# Fitting a helical minibinder to a cupin surface

How does a small protein grip a surface that mixes exposed backbone, small nonpolar patches and charged side chains? This site on a cupin type-2 domain-containing protein is rich in glycine and acidic residues, so a binder must find carbon to pack against without stranding polar groups away from water.

The target sequence is: MNHESANFQFEKEIGWQDLGGGVQRQIMGYNGDLMMVKVKFEAGAVGAPHTHPHTQVTYVASGVFKFTTDGETKVIRTGDGVYMKPGVLHGCECVEAGVLIDTFNPVREDFL

The starting minibinder, 69 residues long, is: KLLSPKEKFEVTAKFFLDAGPRAIKNNRRRIEDKKKQGKDPSPNALDFLEGFEKQYKDLKEAYEKYLKQ

Structure prediction before any mutation:
Amino acid sequence: MNHESANFQFEKEIGWQDLGGGVQRQIMGYNGDLMMVKVKFEAGAVGAPHTHPHTQVTYVASGVFKFTTDGETKVIRTGDGVYMKPGVLHGCECVEAGVLIDTFNPVREDFL
Amino acid sequence: KLLSPKEKFEVTAKFFLDAGPRAIKNNRRRIEDKKKQGKDPSPNALDFLEGFEKQYKDLKEAYEKYLKQ
């Protein structure tokens, strides 16, 4: 059972995990305390609203997303960030194809 | 601005009731397009659609109950 990733993650050497619905994921590093992932969305793909106990911050590396969290819905785009405290209900719709960088504390063991 | 838990749920429910049907339609089209290319849809694509449709149905039912108060 791996509790820690390698030091370097090279995008072209790591395959994309196909999550379905026009969404793919790459794990970009982790240990028990922290995990960063890249999530690639096709335009029109939706991340259904959900909760988790993990604290999450998300950075928009590219694209345009309609993001709903904690009773607020906003359009966020390349360069913007969003914060989800533990347990908040959140989801998104990809308006222009792009990539979100999600960071979690603690690790999302369910992704491993 | 302080929202009650009910108001917060309503915002998210309206978001998903709006976006969900488009996402379901798009996902069905992606699966159909793969078949037209002579490819089998991945097990992940089929599982995603099934799970997503259940999430949408469950949220719609929860929202309908919420409206009845």

Two binder helices lie across the target's strands and loops, the first making most of the contacts. All structures here are predicted, and every binding outcome is inferred from them, not measured.

## The aromatic core and the acidic rim

What does F15W/F52L do to the starting design? Binder F15 nestles among target P49, K66, T68, G91, C92 and E93, while binder F52 rests on target V46 and A48. Computed binding drops sharply, and the start remains the running best. No reliable pose emerges; tryptophan may fit poorly, but either substitution could be responsible.

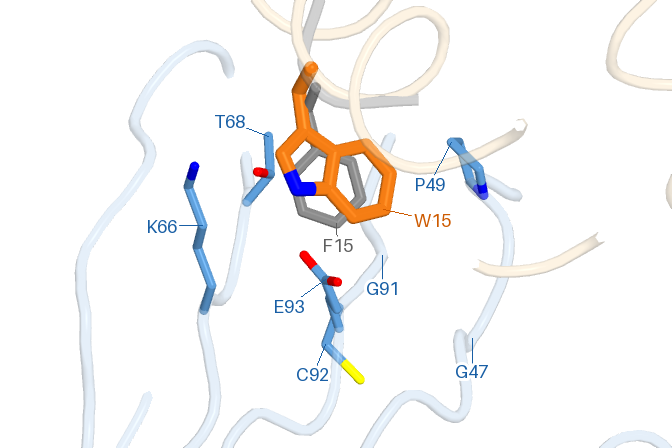
F15W near target P49, T68 and E93, with the old side chain gray, the new one orange and target residues blue. These views use one predicted model apiece and draw its polar contacts as dashes; some don't hold up in repeat predictions, and the text doesn't count them.

How does L3R/K14E fare? Binder L3, in the opening loop, touches target G71, and binder K14 has no lasting contact. The pair is expected to enhance affinity and becomes the running best. Binder R3 hydrogen-bonds to the backbone of target G71, binder N27 gains packing on target G21, and binder E14 stays clear. The added contacts may explain the gain.

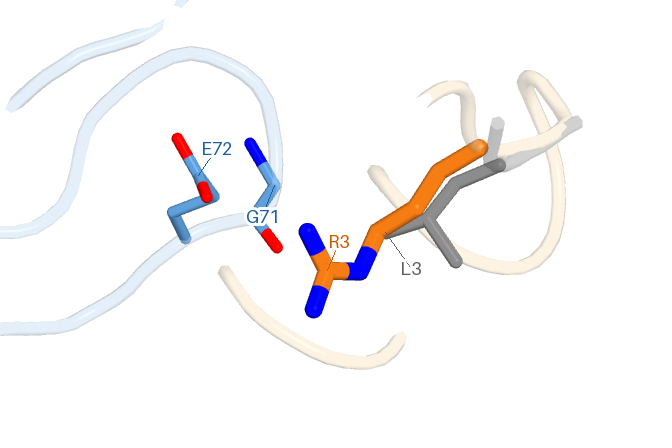
L3R beside target G71 and E72.

What follows from K8E/R22G? Binder K8 lies against target D70 and G71, forming a salt bridge with the aspartate, and binder R22 pairs with target E93, near target K66. Computed binding falls steeply. Both bridges vanish, and binder E8 lies against target L89 instead. Removing two positive charges and adding a negative one probably suits this acidic rim badly.

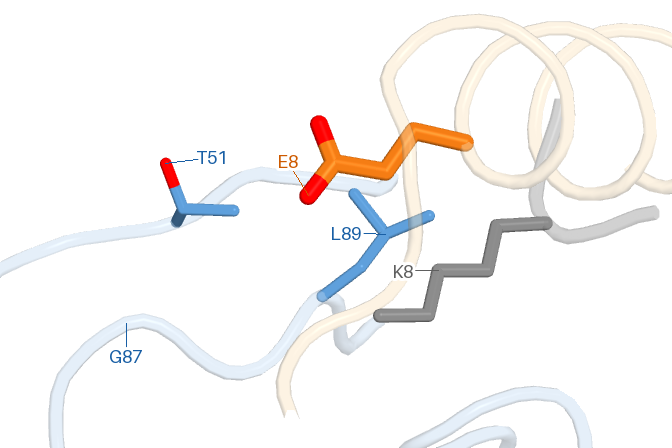
K8E near target T51, G87 and L89, with the old binder laid onto the new pose.

## The second helix and the central patch

What happens with F48Y/F52I, where binder F48 covers target G20 and G21 and binder F52 touches target V46? Computed binding goes up, and both substitutions join the running best. Binder Y48 keeps the glycine contacts and adds a hydrogen bond to the backbone of target V46. Binder I52 has no steady contact, while binder Q55 bonds to the backbone of target P49. Tyrosine plausibly helps by combining a flat ring, suited to glycines, with a hydroxyl.

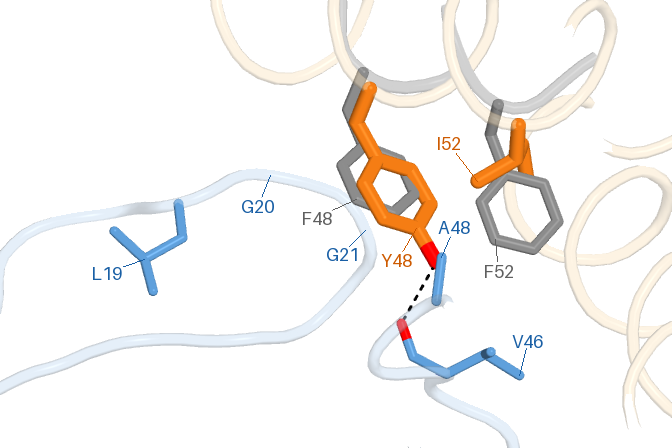
F48Y/F52I with target G20, G21, V46 and A48.

How does the center respond to F15W/A19F? Binder F15 occupies the patch between target P49 and E93, and binder A19 touches that same glutamate. The pair is expected to reduce affinity greatly. The binder cannot be placed with confidence, perhaps because two enlarged side chains a turn apart crowd the interface.

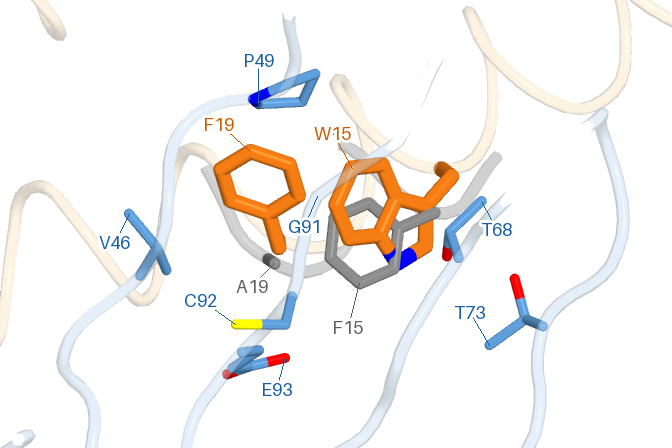
F15W/A19F among target V46, P49, T68 and E93.

And T12L/A19N, given that binder T12 meets target P49 and L89 and binder A19 meets target E93? Computed binding goes far down. With no trustworthy pose there are no contacts to explain it, though these positions may have little spare room.

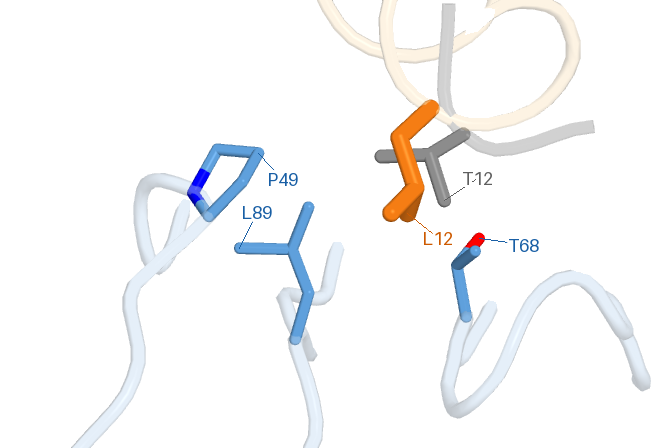
T12L beside target P49, T68 and L89.

What comes of F15W/Y48M, which alters the binder's ring on the central patch and its tyrosine on target G20, G21 and V46? Computed binding goes down. Binder W15 keeps most central contacts but loses target E93, and binder M48 covers the glycines without the backbone hydrogen bond. Tryptophan can therefore be accommodated in the model, although either lost contact could carry a cost.

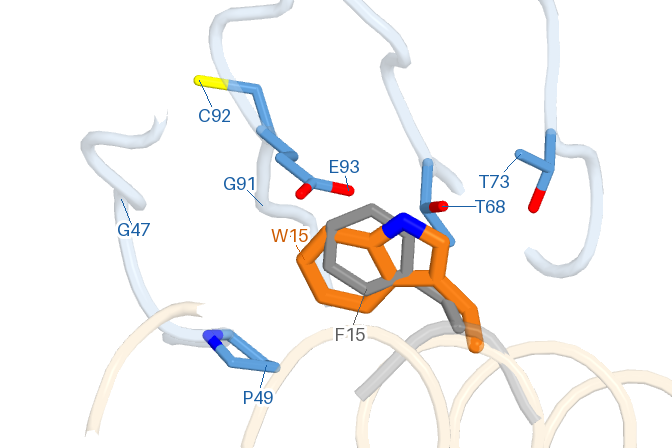
F15W against target P49, T68, G91 and C92.

Where does N27R/Y48F lead? Binder N27 only grazes target G21 and G22, while binder Y48 covers target G20 and G21 and bonds to target V46. This is expected to reduce affinity markedly, and no dependable pose is found. Phenylalanine lacks the hydroxyl and arginine might crowd the glycine loop, but both explanations are conjecture.

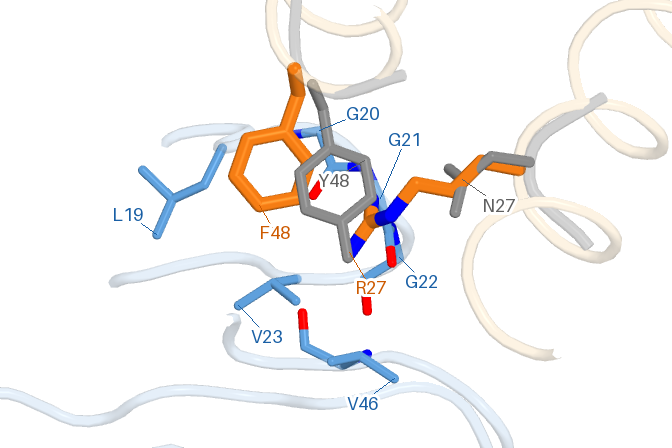
N27R/Y48F near target G20, G21, G22 and V46, with the variant laid onto the earlier design's pose.

## The outer edges

What is the effect of R3A/N44D? In the running best, binder R3 just brushes target G71 and E72, and binder N44 hydrogen-bonds to the backbone of target D18. Computed binding declines steeply. Binder A3 has no stable contact, and binder D44 only skims target D18 and G20. Aspartate cannot donate a hydrogen bond as the amide can and brings negative charge near an acid, which probably contributes.

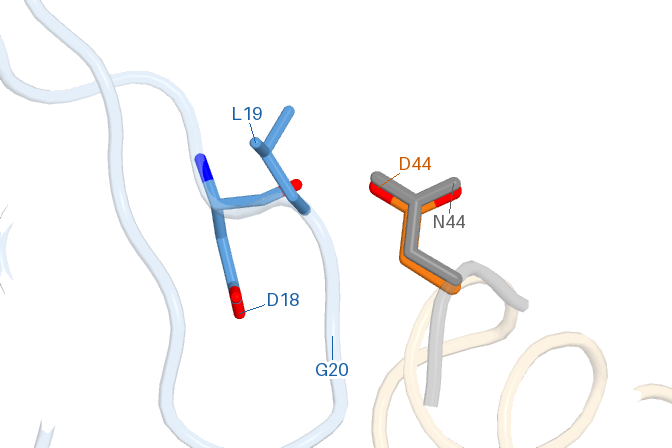
N44D beside target D18, L19 and G20.

How about R3W/R30A? Besides the lightly engaged binder R3, this replaces binder R30, which bonds to the backbone of target G21 and pairs with target E42. Computed binding is about unchanged, and the running best stays. The pose shifts, with binder W3 on target E72 and binder A30 scarcely reaching the glycine loop. New packing on target A48, P49 and L89 may offset the losses.

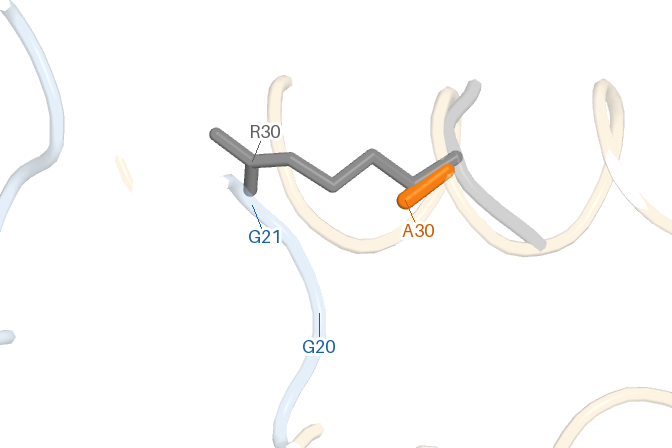
R30A near target G20 and G21, with the old binder laid onto the new pose.

What does V11L/R30Y do, replacing that same binder R30 along with binder V11, which sits on target G71 and E72? Expected affinity stays roughly level, so neither substitution is kept. In a shifted pose, binder L11 touches only target G71, while binder Y30 packs against target D18 and G20 and hydrogen-bonds to the aspartate. This edge seems to allow several arrangements.

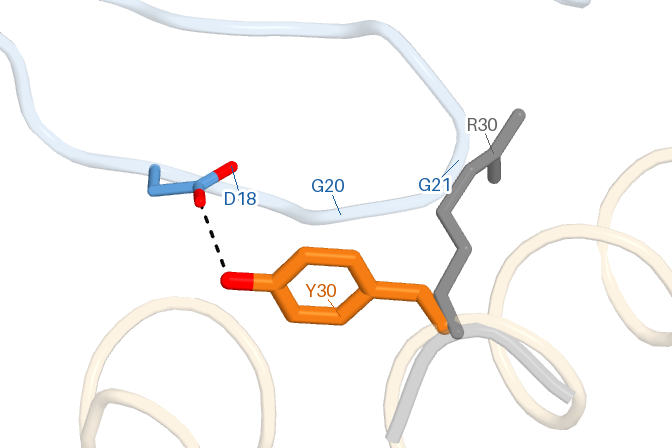
R30Y near target D18, G20 and G21, with the old binder laid onto the new pose.

## The glycine loop and the acidic turn

What results from Y48M/Q55Y, when binder Y48 and Q55 bond to the backbones of target V46 and P49, respectively? The pair is expected to reduce affinity. Binder M48 still covers target G20 and G21, and binder Y55 leans on target P49, but both hydrogen bonds are gone. Packing apparently does not make up for them.

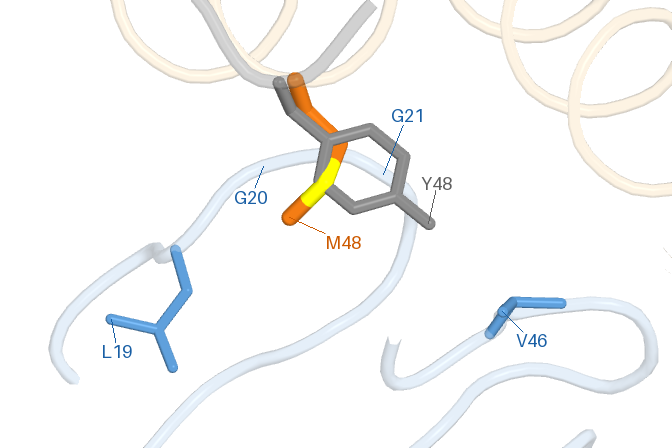
Y48M with target G20, G21 and V46.

How does K8Q/Y48F compare, given binder K8's salt bridge with target D70 and binder Y48's bond to target V46? Computed binding goes down a long way. Binder Q8 moves to target L89, and binder F48 retains only the glycine packing. Since the side chains change little in size, the lost polar interactions are the likely cause.

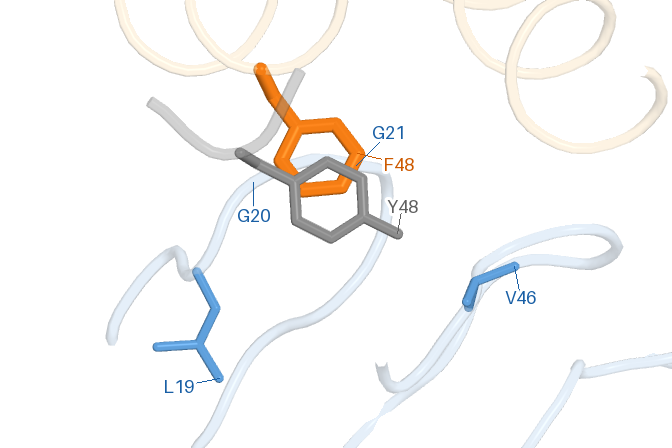
Y48F with target L19, G20, G21 and V46.

What about K8E/N44V, which changes the binder's partners for target D70 and the backbone of target D18? It is expected to reduce affinity severely. The modelled placement is too uncertain to interpret, but glutamate could repel the acidic turn, and valine's side chain cannot form a hydrogen bond.

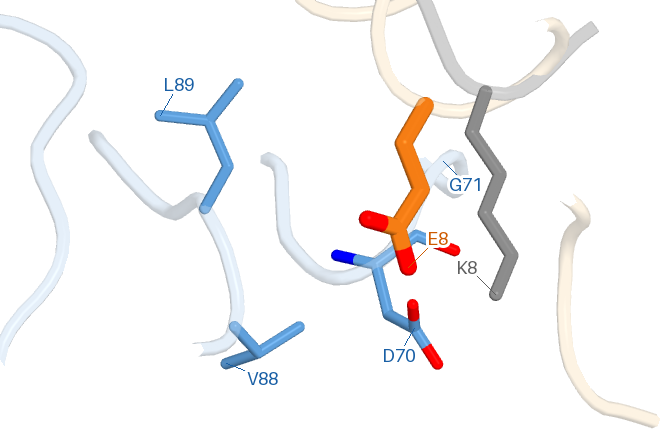
K8E near target D70, G71 and L89, with the variant laid onto the earlier design's pose.

And what of K8S/F16V? Binder K8 engages target D70 and G71, and binder F16 covers target A48 and P49. Computed binding goes down. The pose shifts, leaving binder S8 hardly in contact and binder V16 on target L89, while binder F15 loses target K66 and C92. The original lysine and ring may help keep the helix in register.

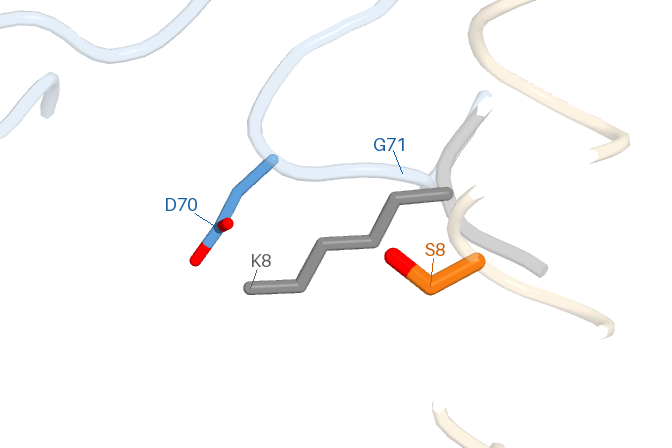
K8S beside target D70 and G71.

## Around the central proline and neighboring strands

What happens with E32K/L59W, at two binder positions that lack any persistent target contact? Computed binding goes up, making this design the running best. Binder K32 remains out of contact, but binder W59 reaches target P49 and L89. The large indole probably extends the nonpolar interface, although an effect of the charge reversal cannot be excluded.

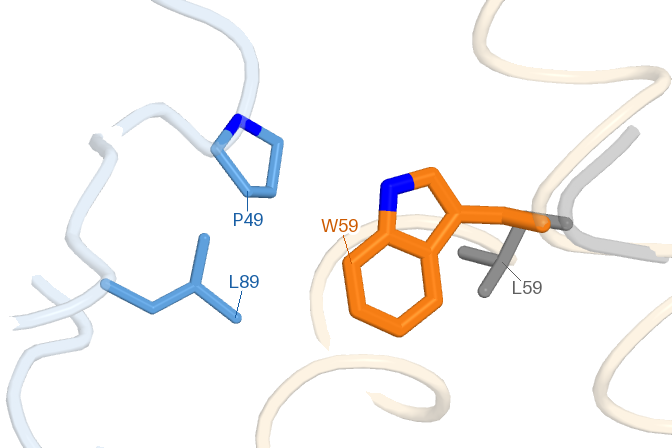
L59W with target P49 and L89.

How does V11H/R22K fare, with binder V11 resting on target G71 and E72 and binder R22 paired with target E93? It is expected to reduce affinity substantially. Binder H11 keeps the packing and adds a hydrogen bond to target T73, but binder K22 barely reaches target E93, and binder R3 loses a salt bridge it now has with target E72. Lysine may lack arginine's reach and geometry, though histidine could share the blame.

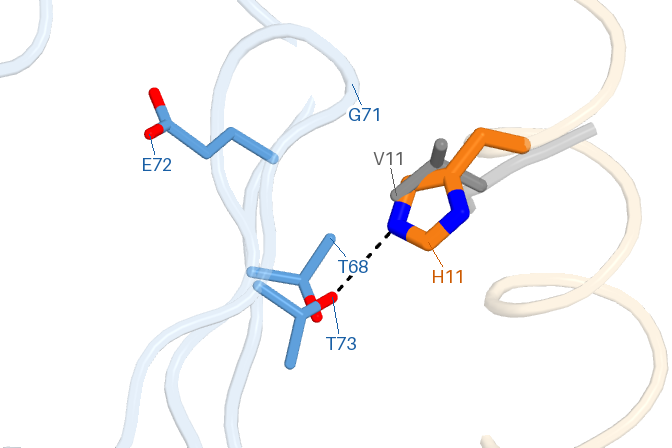
V11H among target T68, G71, E72 and T73.

What does F15D/Y48W bring, replacing the binder's ring on the central patch and its tyrosine on the glycine loop? Computed binding falls sharply. Binder D15 forms a salt bridge with target K66 and hydrogen bonds with target T68 and T73, while binder W48 covers the glycines without bonding to target V46. The new polar contacts seemingly cannot repay the loss of broad packing and a backbone bond.

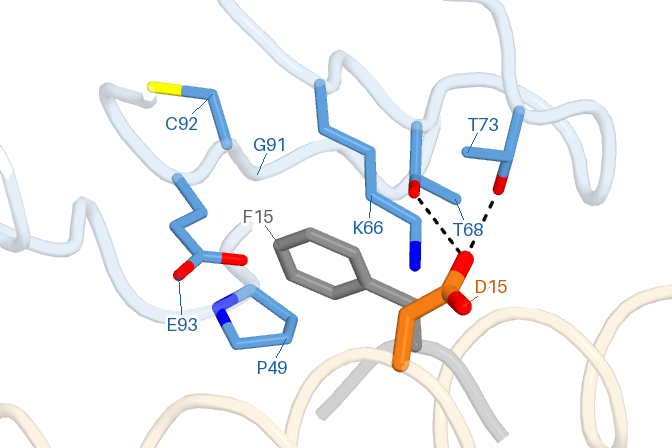
F15D among target P49, K66, T68, T73 and E93.

Where does T12Y/Y48F lead, when binder T12 touches target P49 and L89 and binder Y48 bonds to target V46? Computed binding goes far down. Binder Y12 spreads along target T68 to G71 and bonds to the backbones of target D70, G71 and L89. However, binder F48 lacks the hydroxyl's bond, and binder Y12 and W59 both miss target P49. The bulky ring may gain its contacts at the expense of the surrounding fit.

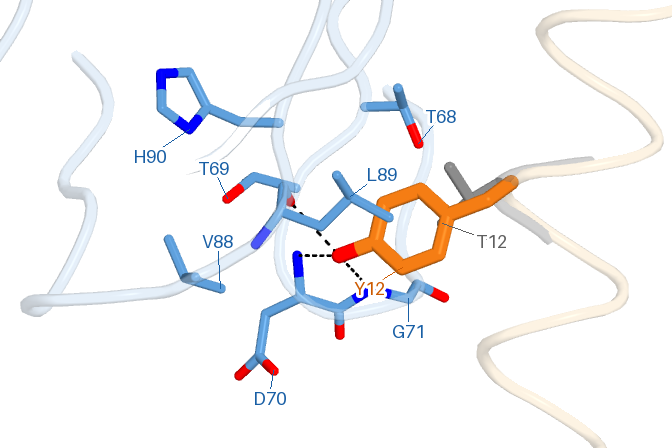
T12Y among target T68, D70, G71 and L89.

## The whole interface

The overall best design carries L3R/K14E/E32K/F48Y/F52I/L59W. Its interface is confidently predicted, and its computed binding is far above that of the start.

Its sequence is: KLRSPKEKFEVTAEFFLDAGPRAIKNNRRRIKDKKKQGKDPSPNALDYLEGIEKQYKDWKEAYEKYLKQ

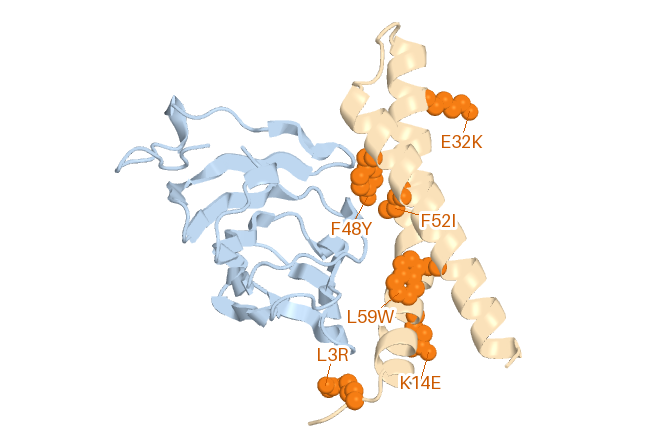
The final complex, with the target pale blue, the binder pale orange and side chains that differ from the start as orange spheres.

Because substitutions come in pairs, preferences at single positions remain inferences. At the center, the predictions favor binder F15 across the patch from target P49 to E93, supported by binder F16 and the compact T12 and A19. On the second helix they favor binder Y48, with its ring on the glycine loop and its hydroxyl at the backbone of target V46, an amide at binder N44 for the backbone of target D18, and a large aromatic, binder W59, over target P49 and L89.

Around the rim, the predictions favor positive side chains that reach their partners: binder K8 for target D70, binder R22 for target E93 and, less strictly, binder R3 for target E72. Binder R30 appears replaceable. They argue against acids at binder positions 8, 15 and 44, extra bulk at 12, 15 and 19, and giving up the tyrosine at 48. Added hydrogen bonds look favorable only when the central packing and the main polar contacts survive alongside them.